Shaping a Nanobody Against an Acyl Carrier Protein

A methionine sits in a loop just past a helix of the target, a greasy side chain with charged neighbors on either side. The target is an acyl carrier protein from Hyphomicrobiales, and the binder is a nanobody. Every structure and outcome here is computed, and nothing has been measured.

Target sequence: MISEAEVYSAMREIFSDVFMRDDIEISPSLSAKDVKEWDSFKNVEVILATETYFTVKLTSAEIDNLRTLSDLVRIAAQRGRLPAHPA

Starting nanobody: QVQLVESGGSLVQPGGSLRLSCAASGRTFSVEATGWFRQAPGKEREFVAAISKLGSNTNYADSAKGRFTLSRDNTKNTVYLQMNSLKPDDTAVYYCAAGVRGNLSSRTEEYDYWGQGTQVTVSS

Computed backbone of the complex, before any changes:
């Protein structure tokens, strides 16, 4: 189990890498409606990048129930782990 | 303060495959993009491909599309270039490059660190 603060810090890197932008505000309420480029394809990319970064696999039910970033952060904090070299 | 070491270059026959590696050390946290370039005798360095820090985005030169695949293993700070269907025109010294900007540029001046190169020769 890792802290949600650590997960939110890492999410800045993940979103920057997926969207090729560094100006996305990372917050618990962040959702696809806040980012123009966040279509269904990019949604898959966010999930995959998160799974790879934290060494975690989301179930189909977890994916279907994602509404905001806080949902994804919670799963990663509960079942994920930080990489050996986080930065 | 980033060192890059390429490996995997060798002599292969046309149609063969080869995997190049670029191992990074030092202050790798500042690296936002890793690229591969190549230089044949008498030619300028030519962009081959680049990959983003976490691997979510790639950029391939037209000559590489469909034949070459970039991947990375961040637990080893290593980027791989899988080269398939090799042709004599692929003969070159292959250089790994790292940039502190997040763009996947085809321009050599956008990269801050360079490796020593590894020779790939495609000949029958």
């Amino acid at each position: 189990m890792i802290s949600e603060a650590e997960v939110y810090s890492a999410m800045r890197e993940i979103f920057s890498d997926v969207f090729m932008r560094d100006d996305i505000e990372i917050s618990p309420s962040l959702s696809a409606k806040d980012v123009k480029e966040w279509d269904s394809f990019k949604n898959v990319e966010v999930i995959l990048a998160t799974e790879t970064y934290f060494t975690v696999k989301l179930t189909s039910a977890e994916i279907d129930n994602l509404r905001t970033l806080s949902d994804l952060v919670r799963i990663a904090a509960q079942r994920g782990r930080l990489p050996a070299h986080p930065a | 303060q980033v060192q890059l070491v390429e490996s995997g270059g060798s002599l292969v026959q046309p149609g063969g495959s080869l995997r190049l590696s670029c191992a990074a050390s030092g202050r790798t946290f500042s690296v936002e993009a890793t690229g591969w370039f190549r230089q044949a005798p008498g030619k300028e360095r030519e962009f081959v491909a680049a990959i983003s820090k976490l691997g979510s985005n790639t950029n391939y030169a037209d000559s590489a599309k469909g034949r070459f695949t970039l991947s990375r293993d961040n637990t080893k700070n290593t980027v791989y270039l899988q080269m398939n269907s090799l042709k004599p025109d692929d003969t070159a010294v292959y250089y790994c490059a790292a940039g502190v900007r997040g763009n996947l540029s085809s321009r050599t001046e956008e990269y801050d660190y360079w490796g020593q190169g590894t020779q790939v020769t495609v000949s029958s």

Residues are numbered sequentially along each chain, not by an antibody scheme. The starting nanobody has no reliable predicted pose. Each mutant is made from the best design so far and compared with it.

The first mutant changes Ser56 to Ala in the binder's CDR2 loop, where no contacts can yet be assigned. The mutation is predicted to weaken binding and is dropped. The pose remains uncertain, so contacts cannot say why losing the hydroxyl matters.

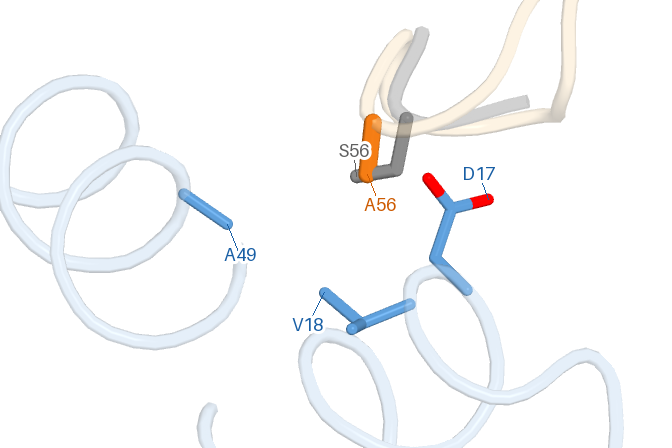
Ser56 to Ala near target Asp17, Val18 and Ala49, with the old side chain in gray, the new one in orange and target residues in blue. These views use one predicted model apiece and draw its polar contacts as dashes; the text follows the consensus of the predictions, so the two can differ.

The next mutant changes Gly55 to Arg in CDR2 and Leu104 to Arg in CDR3, both without known partners. It is expected to bind more weakly and is set aside. No dependable pose emerges, and the effects of the two arginines cannot be separated.

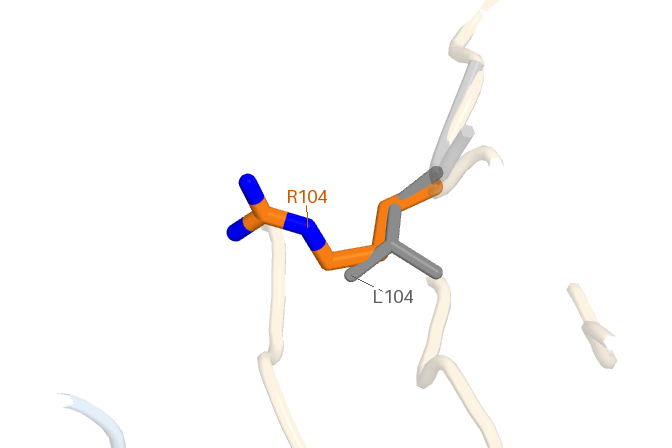
Leu104 to Arg, with the old binder overlaid on the new pose and no target residue near enough to draw.

Asn57 to Ser shortens a polar CDR2 residue that also has no assigned contacts. Our model suggests that this enhances recognition, and the mutation is kept. A credible pose appears, in which Ser57 hydrogen bonds to the backbone of target Asp17 and Val18 and lies against Met20. A compact polar group plausibly suits this exposed backbone, though the contacts do not show why Asn fares worse here.

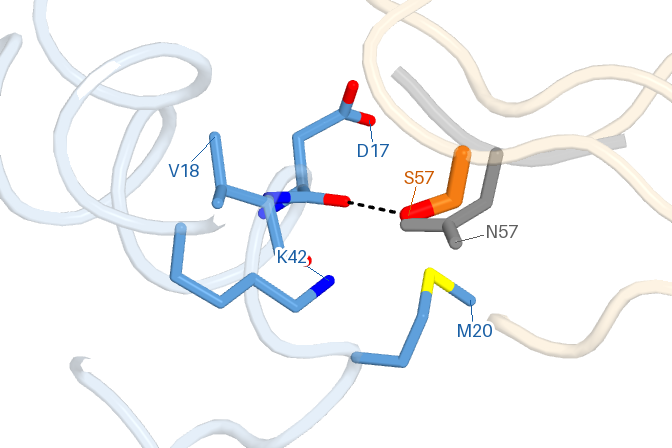
Asn57 to Ser beside target Asp17, Val18, Met20 and Lys42.

Glu32 to Ala in CDR1 is paired with Ser56 to Leu. Glu32 has no lasting contact, while Ser56 hydrogen bonds to target Asp17 through both backbone and side chain and rests on Val18. Predicted binding falls sharply, and the pair is dropped. The pose becomes uncertain. Leucine cannot replace the hydroxyl's bond, a likely cause, although Ala32 may contribute.

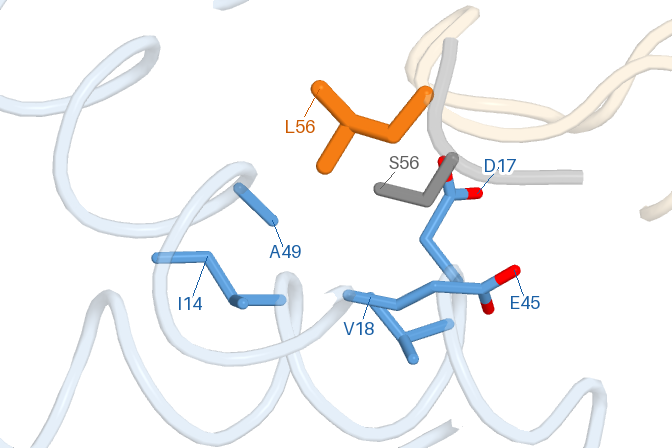
Ser56 to Leu among target Ile14, Asp17, Val18, Glu45 and Ala49.

Asn103 to Glu alters a CDR3 residue that only grazes target Met20. The mutant is expected to bind more weakly and is not kept. Its pose is unreliable, perhaps because the added negative charge is repelled by this acidic part of the target.

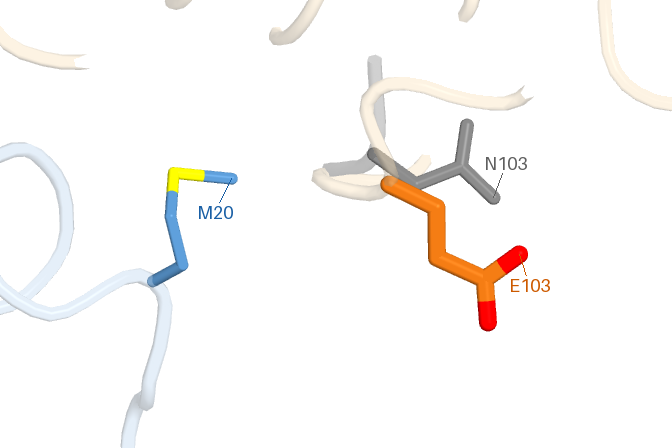
Asn103 to Glu near target Met20.

Ser57 to Ile is combined with Leu104 to Phe. Both old residues touch target Met20, and Ser57 also bonds to the backbone before it. Our model suggests that the pair greatly hinders recognition, so it is discarded. No trustworthy pose remains. Isoleucine lacks a hydrogen-bonding side chain and phenylalanine may crowd Met20, so either could be responsible.

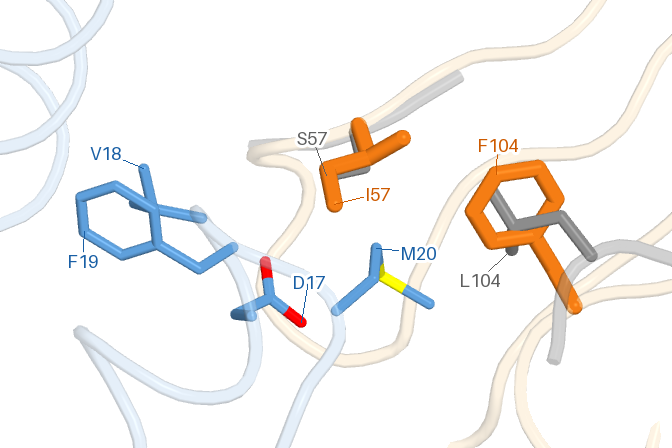
Ser57 to Ile and Leu104 to Phe, overlaid on the earlier pose beside target Asp17, Val18, Phe19 and Met20.

Gly102 to Arg adds a side chain where CDR3 merely brushes target Met20. The mutation is predicted to strengthen binding greatly and is carried forward. Arg102 lies along Ser16 and Met20 and forms a salt bridge with Asp22. Arginine probably suits this spot twice over, with a long stem for packing and a positive tip for the acid.

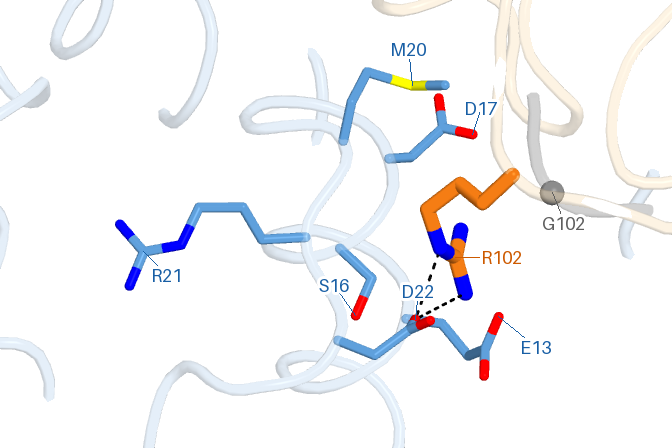
Gly102 to Arg with target Glu13, Ser16, Asp17, Met20, Arg21 and Asp22.

Ser56 to Tyr and Ser57 to Arg replace the serines that bond to target Asp17 and the Val18 backbone. This mutant is expected to bind more weakly and is dropped. Tyr56 reaches the backbone of Ala49, but both serines' side-chain bonds vanish, and Arg57 approaches the like charge of target Lys42. Binder Leu54 also leaves target Tyr53, and Gly55 loses its bond to Asp17. The larger residues seem to unseat the loop.

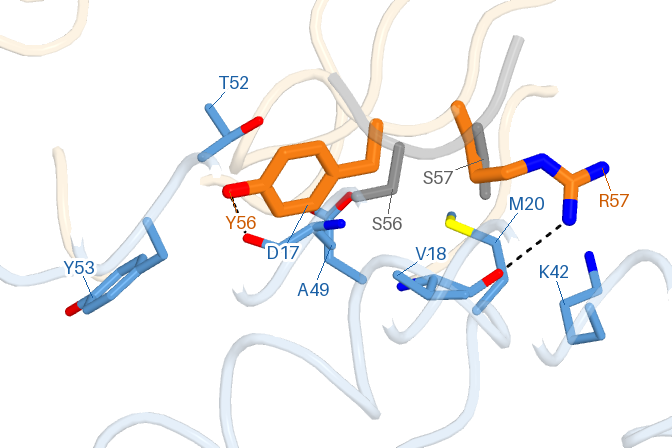
Ser56 to Tyr and Ser57 to Arg with target Asp17, Val18, Met20, Lys42, Ala49 and Tyr53.

Phe29 to Ser removes a CDR1 ring that has no persistent contact with the target. Our model suggests that recognition is essentially unaffected, and the best design so far stands. Serine finds no partner either, consistent with a position outside the interface.

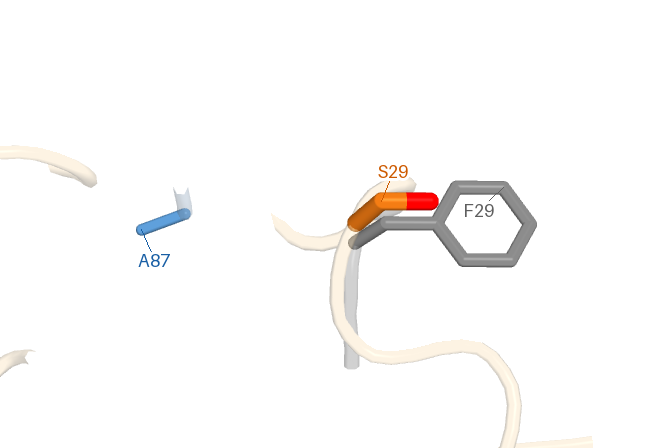
Phe29 to Ser with target Ala87.

Ser56 to Gly comes with Arg102 to Met. Ser56 bonds to target Asp17, and Arg102 pairs with Asp22. The mutations are predicted to weaken binding and are not kept. Met102 still packs along the target's loop but forms no salt bridge, Gly56 retains only its backbone bond, and Ser57 loses its hydrogen bonds. Packing alone apparently cannot replace these polar contacts, though the blame cannot be divided.

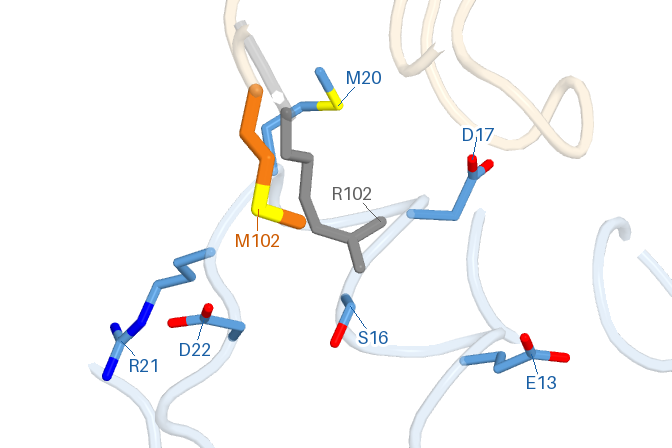
Arg102 to Met with target Glu13, Ser16, Asp17, Met20, Arg21 and Asp22.

Phe29 to Ser is next paired with Glu32 to Lys, at two CDR1 positions lacking steady contacts. The mutant is expected to bind more strongly, and both mutations are kept. Lys32 only skims target Glu13, but binder Lys53 now packs against that residue and Arg102 gains salt bridges to Glu13 and Asp17, while Ser57 loses its bond to Val18. Since Ser29 alone made little difference, the charge reversal is the likelier cause, perhaps by easing repulsion from the acidic helix.

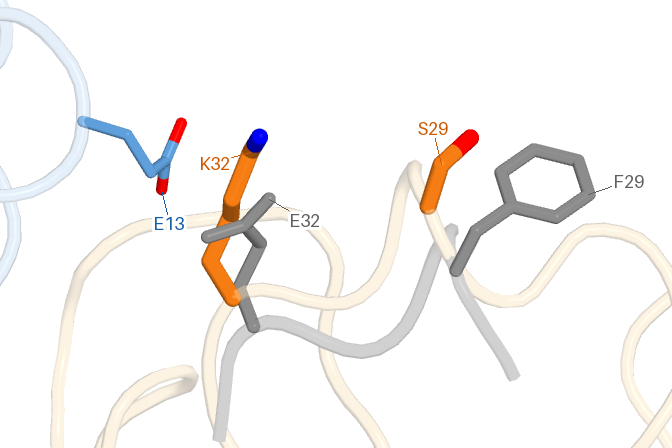
Glu32 to Lys and Phe29 to Ser with target Glu13.

Ser52 to Gly in CDR2 is combined with Leu104 to Ala. Both old residues touch target Met20, and Ser52 hydrogen bonds to Asp17. Our model suggests much poorer recognition, and the pair is dropped. The pose is no longer dependable, possibly because the trimming removes both a hydrogen bond and cover for the methionine.

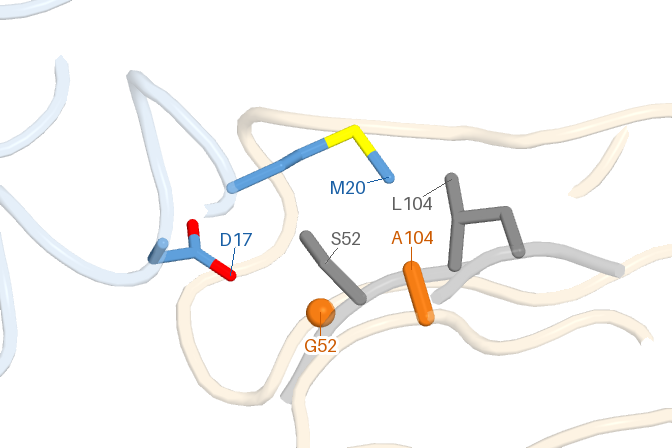
Ser52 to Gly and Leu104 to Ala with target Asp17 and Met20.

Ser52 to Leu changes that same partner of target Asp17 and Met20 on its own. It is predicted to weaken binding severely and is discarded. Again no reliable pose results. Neither Gly nor Leu can bond to the carboxylate through a side chain, which suggests that the position needs its small hydroxyl group.

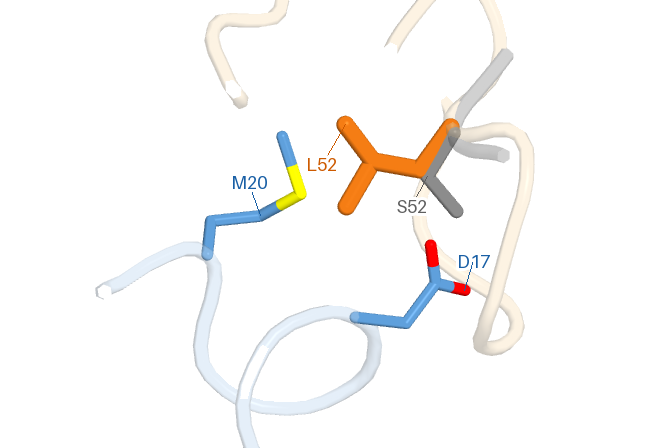
Ser52 to Leu, overlaid on the earlier pose beside target Asp17 and Met20.

Asn103 to Ser revisits the light contact with target Met20. The mutant is expected to bind about as strongly, so Asn stays. Serine makes the same glancing contact, suggesting that the earlier trouble with Glu came from its charge or length.

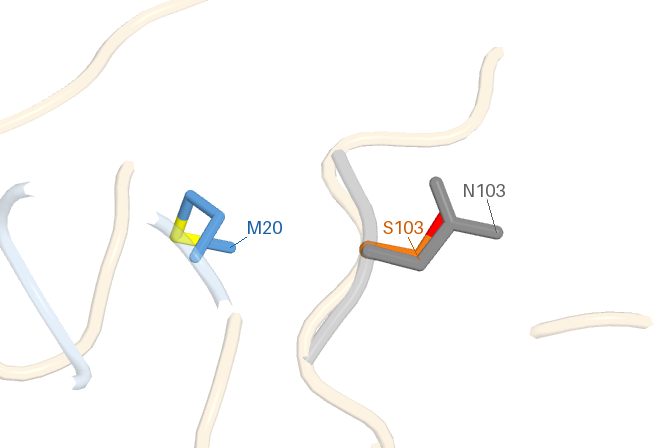
Asn103 to Ser near target Met20.

Ser57 to Asn restores the starting residue, alongside Thr58 to Ile in CDR2. Ser57 bonds to the backbone of target Asp17 and touches Met20, while Thr58 has no regular partner. Our model suggests improved recognition, and both are kept. Asn57 bonds to the backbone of both Asp17 and Val18, and Lys32 forms a salt bridge with Glu13, although Ser52 slips off Met20. Ile58 makes no steady contact, and neither mutation can be credited alone. The preference between Ser and Asn may depend on the surrounding residues.

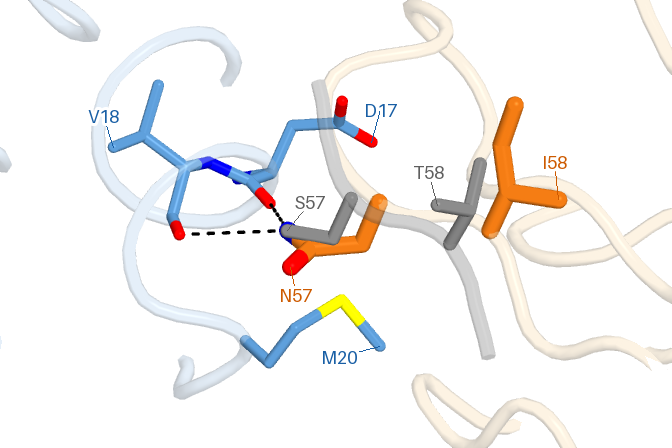
Ser57 to Asn and Thr58 to Ile with target Asp17, Val18 and Met20.

Lys53 to Ile in CDR2 is paired with Leu104 to Arg. Lys53 lies against target Glu13 and Ala87 and bonds to Asp17 through its backbone, while Leu104 covers Met20. Predicted binding drops steeply, and the pair is not kept. The pose becomes uncertain. Removing a positive charge near Glu13 and placing one against the methionine are both plausible causes.

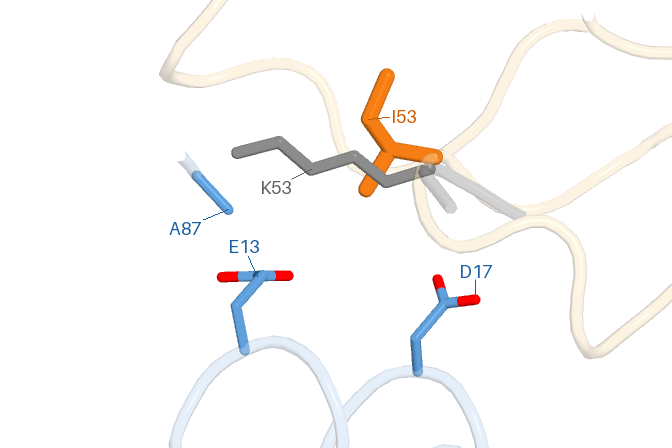
Lys53 to Ile, overlaid on the earlier pose beside target Glu13, Asp17 and Ala87.

Leu54 to Ile reshapes a CDR2 residue that packs against target Glu13, Ile14, Asp17 and Tyr53 and makes a backbone bond to Asp17. The mutant is expected to bind more weakly, so Leu stays. Isoleucine keeps the same contacts, which leaves the loss unexplained, though its earlier branch point may fit less well.

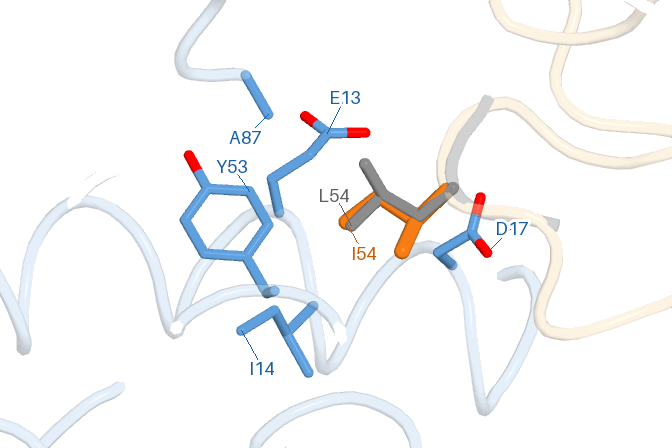
Leu54 to Ile among target Glu13, Ile14, Asp17, Tyr53 and Ala87.

The best design overall carries Phe29 to Ser, Glu32 to Lys, Thr58 to Ile and Gly102 to Arg, with position 57 back at Asn. It has a confidently modelled interface and is predicted to bind far better than the start.

Final nanobody: QVQLVESGGSLVQPGGSLRLSCAASGRTSSVKATGWFRQAPGKEREFVAAISKLGSNINYADSAKGRFTLSRDNTKNTVYLQMNSLKPDDTAVYYCAAGVRRNLSSRTEEYDYWGQGTQVTVSS

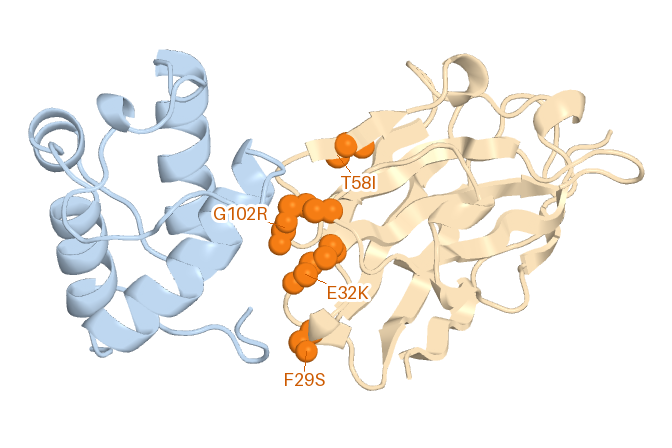
The whole final complex, with the target in pale blue, the binder in pale orange and side chains that differ from the start as orange spheres.

The predictions favor a binder that surrounds target Asp17 with hydrogen bonds, from the backbone of CDR2 positions 53 to 56 and the serines at 52 and 56. They favor a compact polar residue, Ser or Asn, at 57 to meet the target's backbone. Positive side chains suit the acidic surface, with Arg102 spanning Glu13, Asp17 and Asp22, and Lys32 and Lys53 facing Glu13. Leu54 supplies packing against target Ile14 and Tyr53, and Leu104 against Met20, although the latter was never changed alone. Position 29, and a neutral swap at 103, matter little. The predictions argue against acidic residues at 32 or 103, against bulky or nonpolar replacements at 52, 56 and 57, and against trading polar contacts for packing alone.